User: How does a small helical protein grip a surface where greasy side chains lie among arginines, aspartates and amides? It has to cover the nonpolar parts while giving the polar groups suitable partners. The target is a DUF3263 domain-containing protein from Branchiibius hedensis, and the binder has 93 residues.

Target sequence: MSETRSNAESRPSMADLLAFERAWLGRRRDGAYDAAVRQEFGVTTVRHLQRVNALLDDPEAMALDPVTCRVLRSRRAAGMRQRG

Starting binder: STSERIKRIFDRLNAALEDPKLSPEEKVEALRKAADELRDAYDPNDSPSLRSYMFAMIPVIRQQVVKILIKEAYAAGGGAKAKALAKKLAKNQ

This is the structural model for those sequences.
Amino acid sequence: MSETRSNAESRPSMADLLAFERAWLGRRRDGAYDAAVRQEFGVTTVRHLQRVNALLDDPEAMALDPVTCRVLRSRRAAGMRQRG
Amino acid sequence: STSERIKRIFDRLNAALEDPKLSPEEKVEALRKAADELRDAYDPNDSPSLRSYMFAMIPVIRQQVVKILIKEAYAAGGGAKAKALAKKLAKNQ
Repeated sequence: MSETRSNAESRPSMADLLAFERAWLGRRRDGAYDAAVRQEFGVTTVRHLQRVNALLDDPEAMALDPVTCRVLRSRRAAGMRQRG
Repeated sequence: STSERIKRIFDRLNAALEDPKLSPEEKVEALRKAADELRDAYDPNDSPSLRSYMFAMIPVIRQQVVKILIKEAYAAGGGAKAKALAKKLAKNQ
């Protein structure tokens, strides 16, 4: 596999996003999370989580990392019930 | 469409958050406005996926407000002031 990396911040792959989120499943998304997002992806947490939440409805994401997707989907559903 | 409206809301929000010239107060205002605009854009006839996305992102935006305010409190009065603010804001979540 050959990839030419551009000098601009490129959009991360679905696999990259899932691997990052898998590493954080047991941790609170505090300021350390924000710093890690900036370091790894070069974007704000809002932009990062837009990307993560959008991929959760993509069947390819479930195929790549079903455990992470199920946990994140479950957390999203629980938040909807509690907050409206 | 709702999707186009949501895209415009996030494009505006991200432009503000990524602007190094904006003060923390200006970024908080942009975050609060975006959360309100997303709530106002809610349509029960939209797809479950779109509705789920909107509901997932509103708390994310509101938590970013909380994080900025706590950081500002630390800068202004150290840990005691930030802890008091964090306790107050947790009551409203």

Advisor: Every structure and binding outcome here is a computer prediction, not a measurement. Binder helices 1 and 3 form the starting interface. Each variant is compared with the reference, the best design so far.

User: Binder Val60, on helix 3, rests against target Leu49. Does V60I improve predicted binding over the reference?

Advisor: No, predicted binding is on a par, so the reference stays. Isoleucine also rests on Leu49, and its extra carbon apparently adds little.

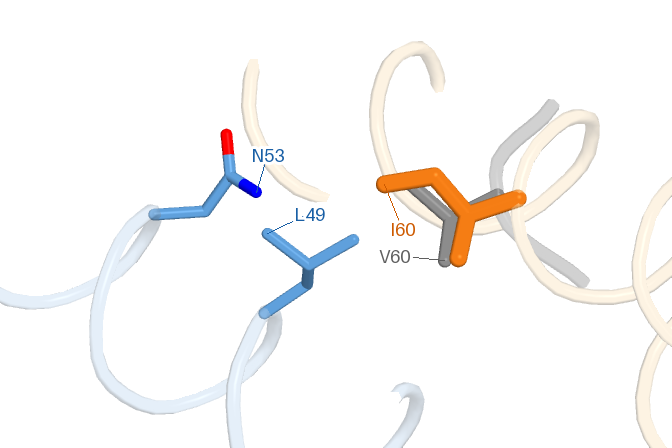
V60I near target Leu49 and Asn53, with the old side chain gray, the new one orange and target residues blue. Throughout, dashed lines are the polar contacts of just the one model drawn; only those that persist from model to model count as bonds in the text.

User: Binder Lys91, on helix 4, has no lasting target contact. What is the expected outcome of K91A?

Advisor: Probably unchanged binding, and the edit is not kept. Alanine makes no lasting contact either. Elsewhere, binder Arg62 comes close to the like-charged target Arg83, at no evident net cost.

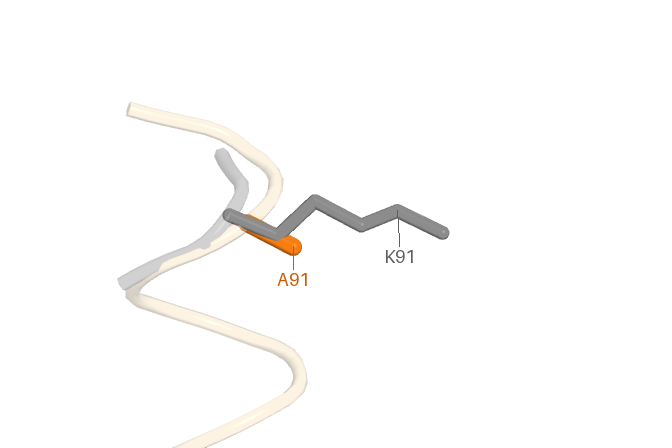
K91A, with no target residue near enough to draw.

User: Binder Met57, on helix 3, lies against target Leu49, Gln50 and Asn53. Would M57F be a step backward?

Advisor: Yes, predicted binding worsens. Phenylalanine reaches the same residues, but binder Tyr53 stops packing against target Gln50. A rigid ring may disturb a neighbor that flexible methionine accommodates.

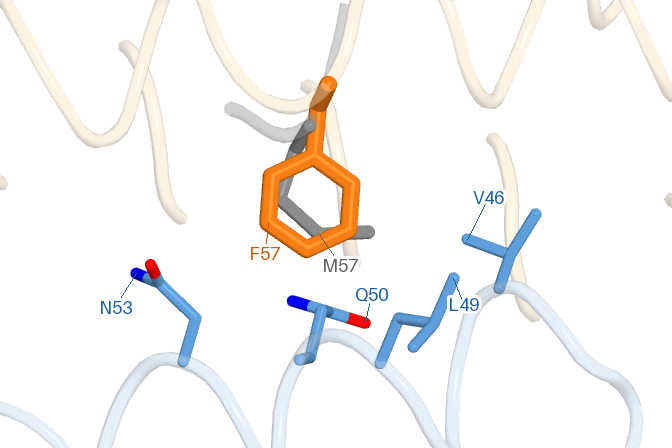
M57F among target Val46, Leu49, Gln50 and Asn53.

User: Binder Leu17, on helix 1, touches target Val46. What does L17F do to affinity?

Advisor: It lowers predicted affinity sharply, and no bound arrangement can be assigned with confidence. The ring may be too bulky for the space beside Val46, though there are no reliable contacts to confirm that.

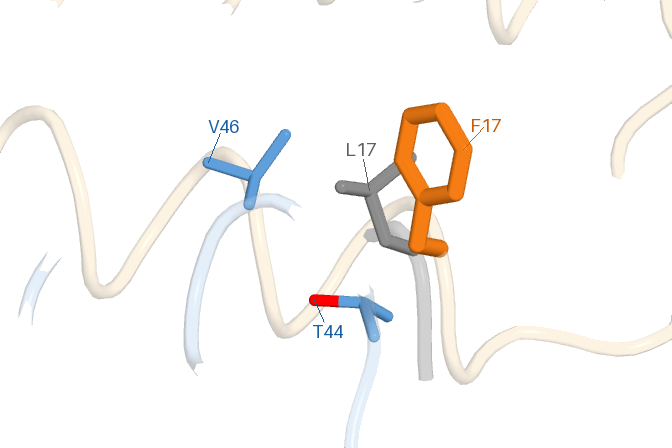
L17F beside target Thr44 and Val46.

User: Binder Phe10, on helix 1, covers target Val46 and Gln50. If F10T were the only difference, would binding remain the same?

Advisor: No, it is predicted to decrease greatly. Threonine only grazes Gln50 and loses Val46, probably because it is too short to replace the ring's broad nonpolar face.

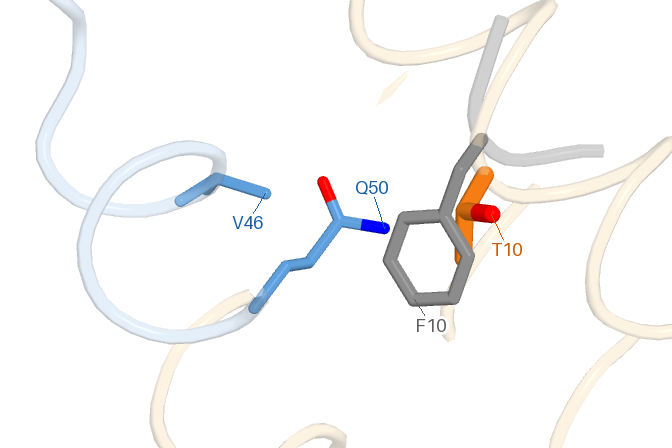
F10T beside target Val46 and Gln50.

User: Binder Gln64, on helix 3, sits against target Thr45. Evaluate the effect of Q64N on affinity.

Advisor: Predicted affinity decreases. Asparagine contacts target Val46 instead, as does binder Val60, while binder Phe10 loses it. Binder Tyr53 also loses its hydrogen bond to target Gln50, and binder Lys67 its bond to the backbone of target Arg29. Shortening the side chain seems to shift how the whole binder sits.

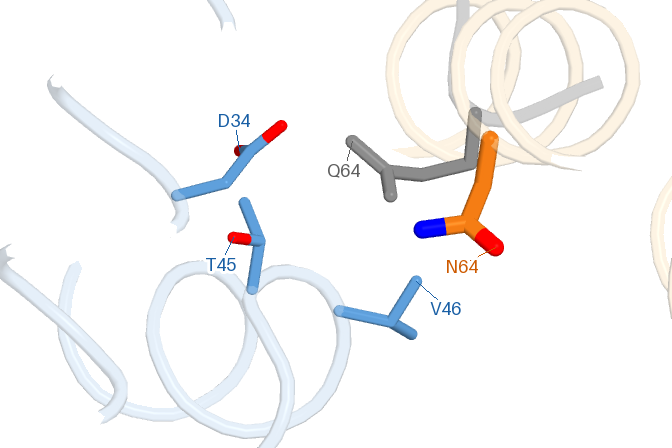
Q64N near target Asp34, Thr45 and Val46.

User: Back to binder Leu17 and its contact with target Val46. Does L17M bind better than the reference?

Advisor: No, the prediction is about level, and leucine stays. Methionine just brushes target Thr44. Binder Leu13 picks up Val46 as Phe10 loses it, and binder Tyr53 drops its hydrogen bond to target Gln50. A flexible nonpolar chain of roughly leucine's size seems to allow compensating adjustments.

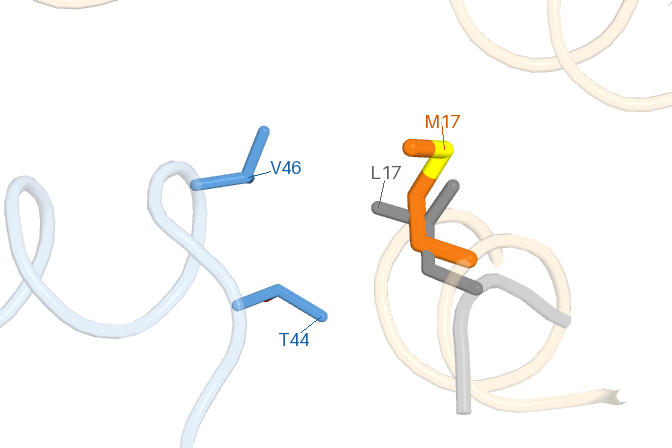
L17M beside target Thr44 and Val46.

User: What outcome is expected from M57E, replacing the methionine that meets target Leu49, Gln50 and Asn53?

Advisor: Probably much diminished binding, with no dependable model of the complex. Burying a carboxylate against Leu49 would strip away its water without supplying a countercharge. Together with M57F, this suggests the position needs both flexibility and nonpolar character.

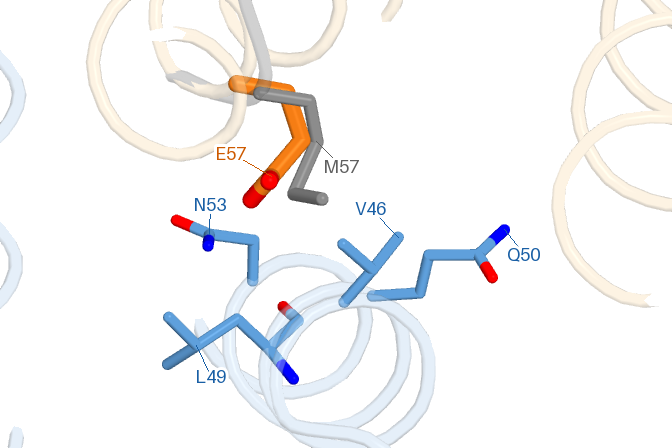
M57E overlaid on the reference pose, with target Val46, Leu49, Gln50 and Asn53.

User: Binder Glu18, on helix 1, forms a salt bridge with target Arg47. Would E18H set the binder back?

Advisor: Yes, predicted binding worsens severely, and the binder's placement becomes uncertain. Histidine is mostly neutral and cannot reproduce a carboxylate's pairing with arginine, so the lost salt bridge is the likely cause.

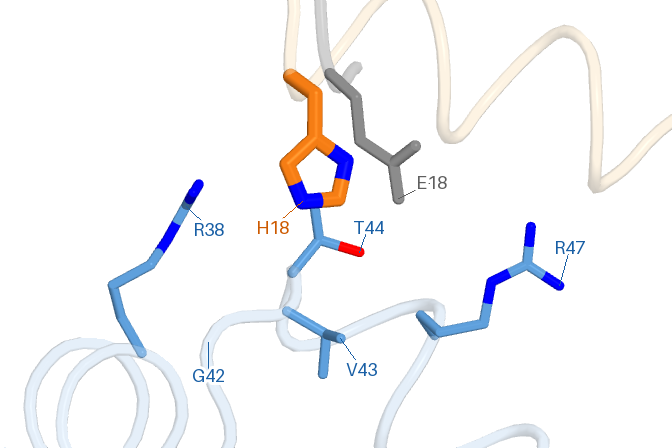
E18H near target Arg38, Gly42, Val43, Thr44 and Arg47.

User: Binder Arg62, on helix 3, makes no persistent target contact in the reference. What does R62E do to affinity?

Advisor: It raises predicted affinity, and this variant becomes the reference. Glu62 has no persistent contact either, but the binder's far end now engages: Ala90 meets target Arg28, while Gln93 lies against target Arg29 and hydrogen-bonds to its backbone. The charge reversal may ease repulsion from an arginine-rich target, though the contacts don't show how it brings the tail in.

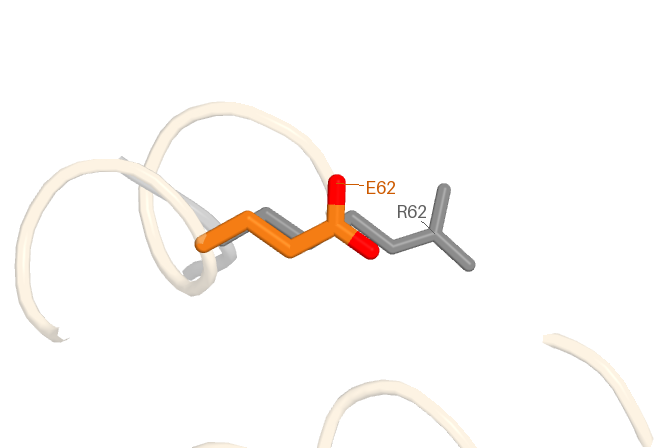
R62E, with no target residue within drawing range.

User: With Glu62 in place, consider F10T again, removing the ring that covers target Val46 and Gln50. Would binding stay the same?

Advisor: No, the predicted decrease is large. Threonine now touches and hydrogen-bonds to Gln50, but misses Val46, and binder Glu18 loses its salt bridge to target Arg47. The new hydrogen bond apparently cannot make up for those losses.

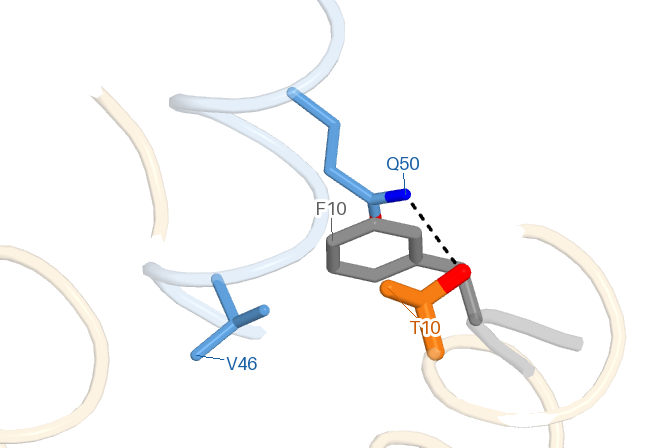
F10T in the Glu62 binder, beside target Val46 and Gln50.

User: Binder Leu31, on helix 2, has only a glancing contact with target Val46. Assess the effect of L31I.

Advisor: Predicted affinity decreases steeply. Isoleucine has no stable target contact, and helix 1 changes partners. Binder Glu18 swaps target Arg47 for Arg38, binder Asp11 takes over Arg47, and binder Asn14 meets target Val46. Leu31 may support helix 1 from within the binder, where branching nearer the backbone could upset the fit.

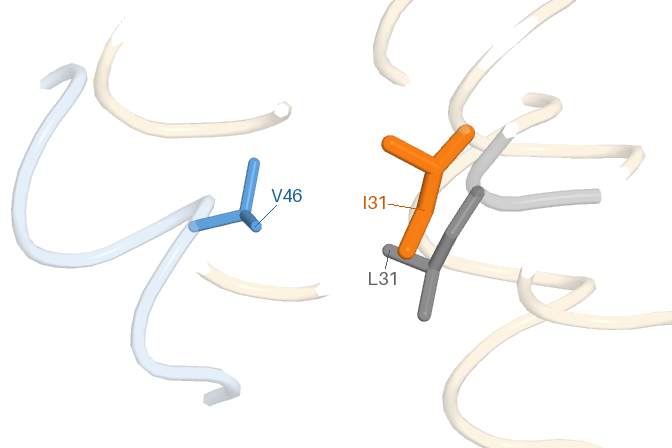
L31I near target Val46.

User: Does L17R, replacing the leucine against target Val46, improve on the reference?

Advisor: No, predicted binding declines drastically, leaving no trustworthy docking arrangement. Arginine would put a long, charged chain beside nonpolar Val46 and near target Arg47. The variants here suggest that both size and polarity are constrained.

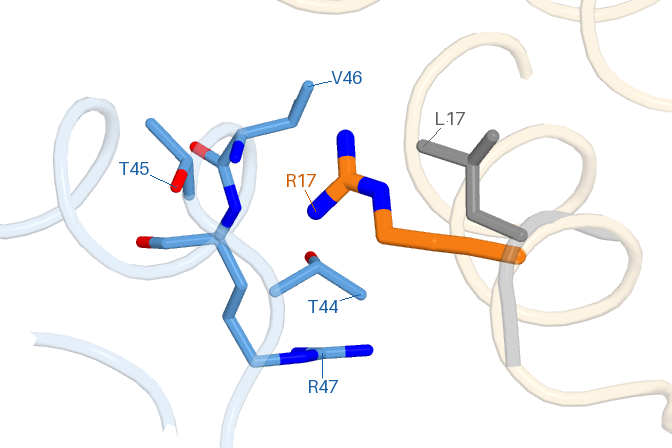
L17R overlaid on the reference pose, with target Thr44, Thr45, Val46 and Arg47.

User: Binder Ala56, on helix 3, nestles against target Arg76. What is expected of A56S?

Advisor: Probably unchanged binding, so alanine remains. Serine keeps the Arg76 contact and adds a hydrogen bond to target Asn53. That bond may only repay the cost of taking the hydroxyl out of water.

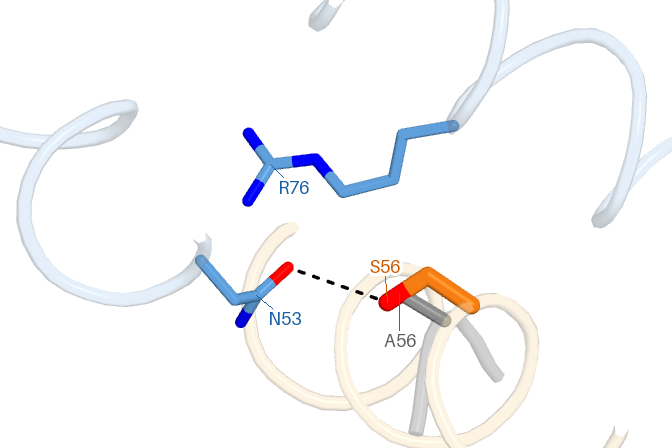
A56S beside target Asn53 and Arg76.

User: Binder Ser52, on helix 3, also touches target Arg76. Would S52R be a step backward?

Advisor: No, it is a predicted step forward and becomes the reference, retaining Glu62. Arg52 forms a salt bridge with target Asp57 and lies along target Arg76 and Met80. The charge pairing and added packing seem to outweigh its closeness to the positive charge of Arg76.

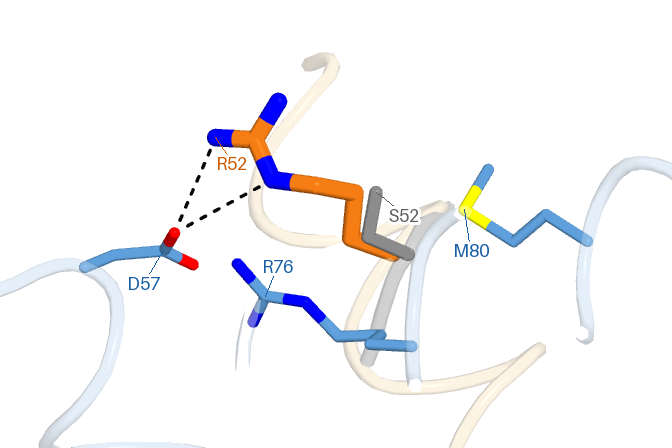
S52R among target Asp57, Arg76 and Met80.

User: What does F10Y do to affinity, adding a hydroxyl to the binder ring that contacts target Val46 and Gln50?

Advisor: It lowers predicted affinity substantially and is not kept. Tyrosine holds Gln50 but loses Val46, which binder Met57 now touches. The hydroxyl may be too polar or take too much room. Like threonine, tyrosine fails to cover Val46, which suggests that this contact is central to phenylalanine's role.

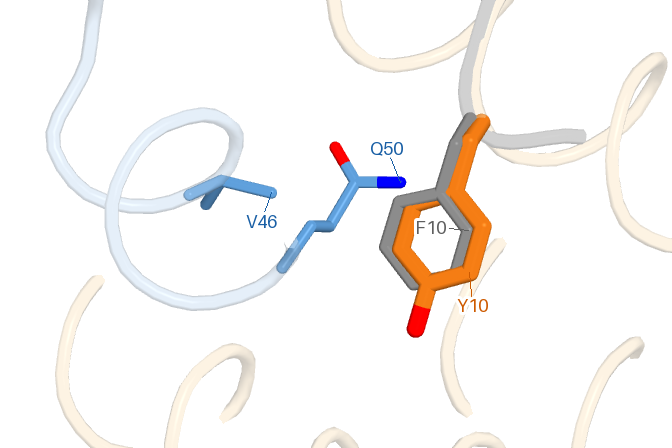
F10Y beside target Val46 and Gln50.

User: Which design comes out best overall?

Advisor: The one carrying R62E and S52R. It is predicted to bind far better than the starting binder, with a confidently modelled interface.

Final binder: STSERIKRIFDRLNAALEDPKLSPEEKVEALRKAADELRDAYDPNDSPSLRRYMFAMIPVIEQQVVKILIKEAYAAGGGAKAKALAKKLAKNQ

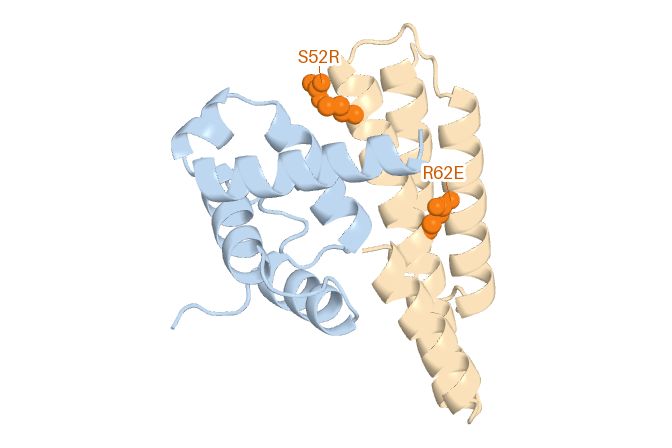
The final complex, with the target pale blue, the binder pale orange and the side chains changed by R62E and S52R as orange spheres.

User: What does this target want from a binder?

Advisor: The predictions favor closely fitted nonpolar side chains around target Val46 and Leu49. On the binder, that means phenylalanine at 10, leucine or methionine at 17, methionine at 57 and valine or isoleucine at 60, with Leu31 probably supporting the fold behind them.

Around that patch, they favor polar groups that reach a partner: binder Glu18 for target Arg47, binder Arg52 for target Asp57, and binder Gln64 for target Thr45. Small alanine or serine suits position 56, and glutamate is preferred over arginine at 62 even without direct contact. Binder Asn14 and Tyr53 hydrogen-bond to target Gln50, binder Phe55 covers target Met80, and binder Lys67 pairs with target Asp34, although no variant tests those positions.

The predictions argue against rings or charges like those tried at 17 and 57, a hydroxyl-bearing side chain at 10, a shorter amide at 64, isoleucine at 31 and giving up the acid at 18. An extra hydrogen bond alone does not ensure better predicted binding.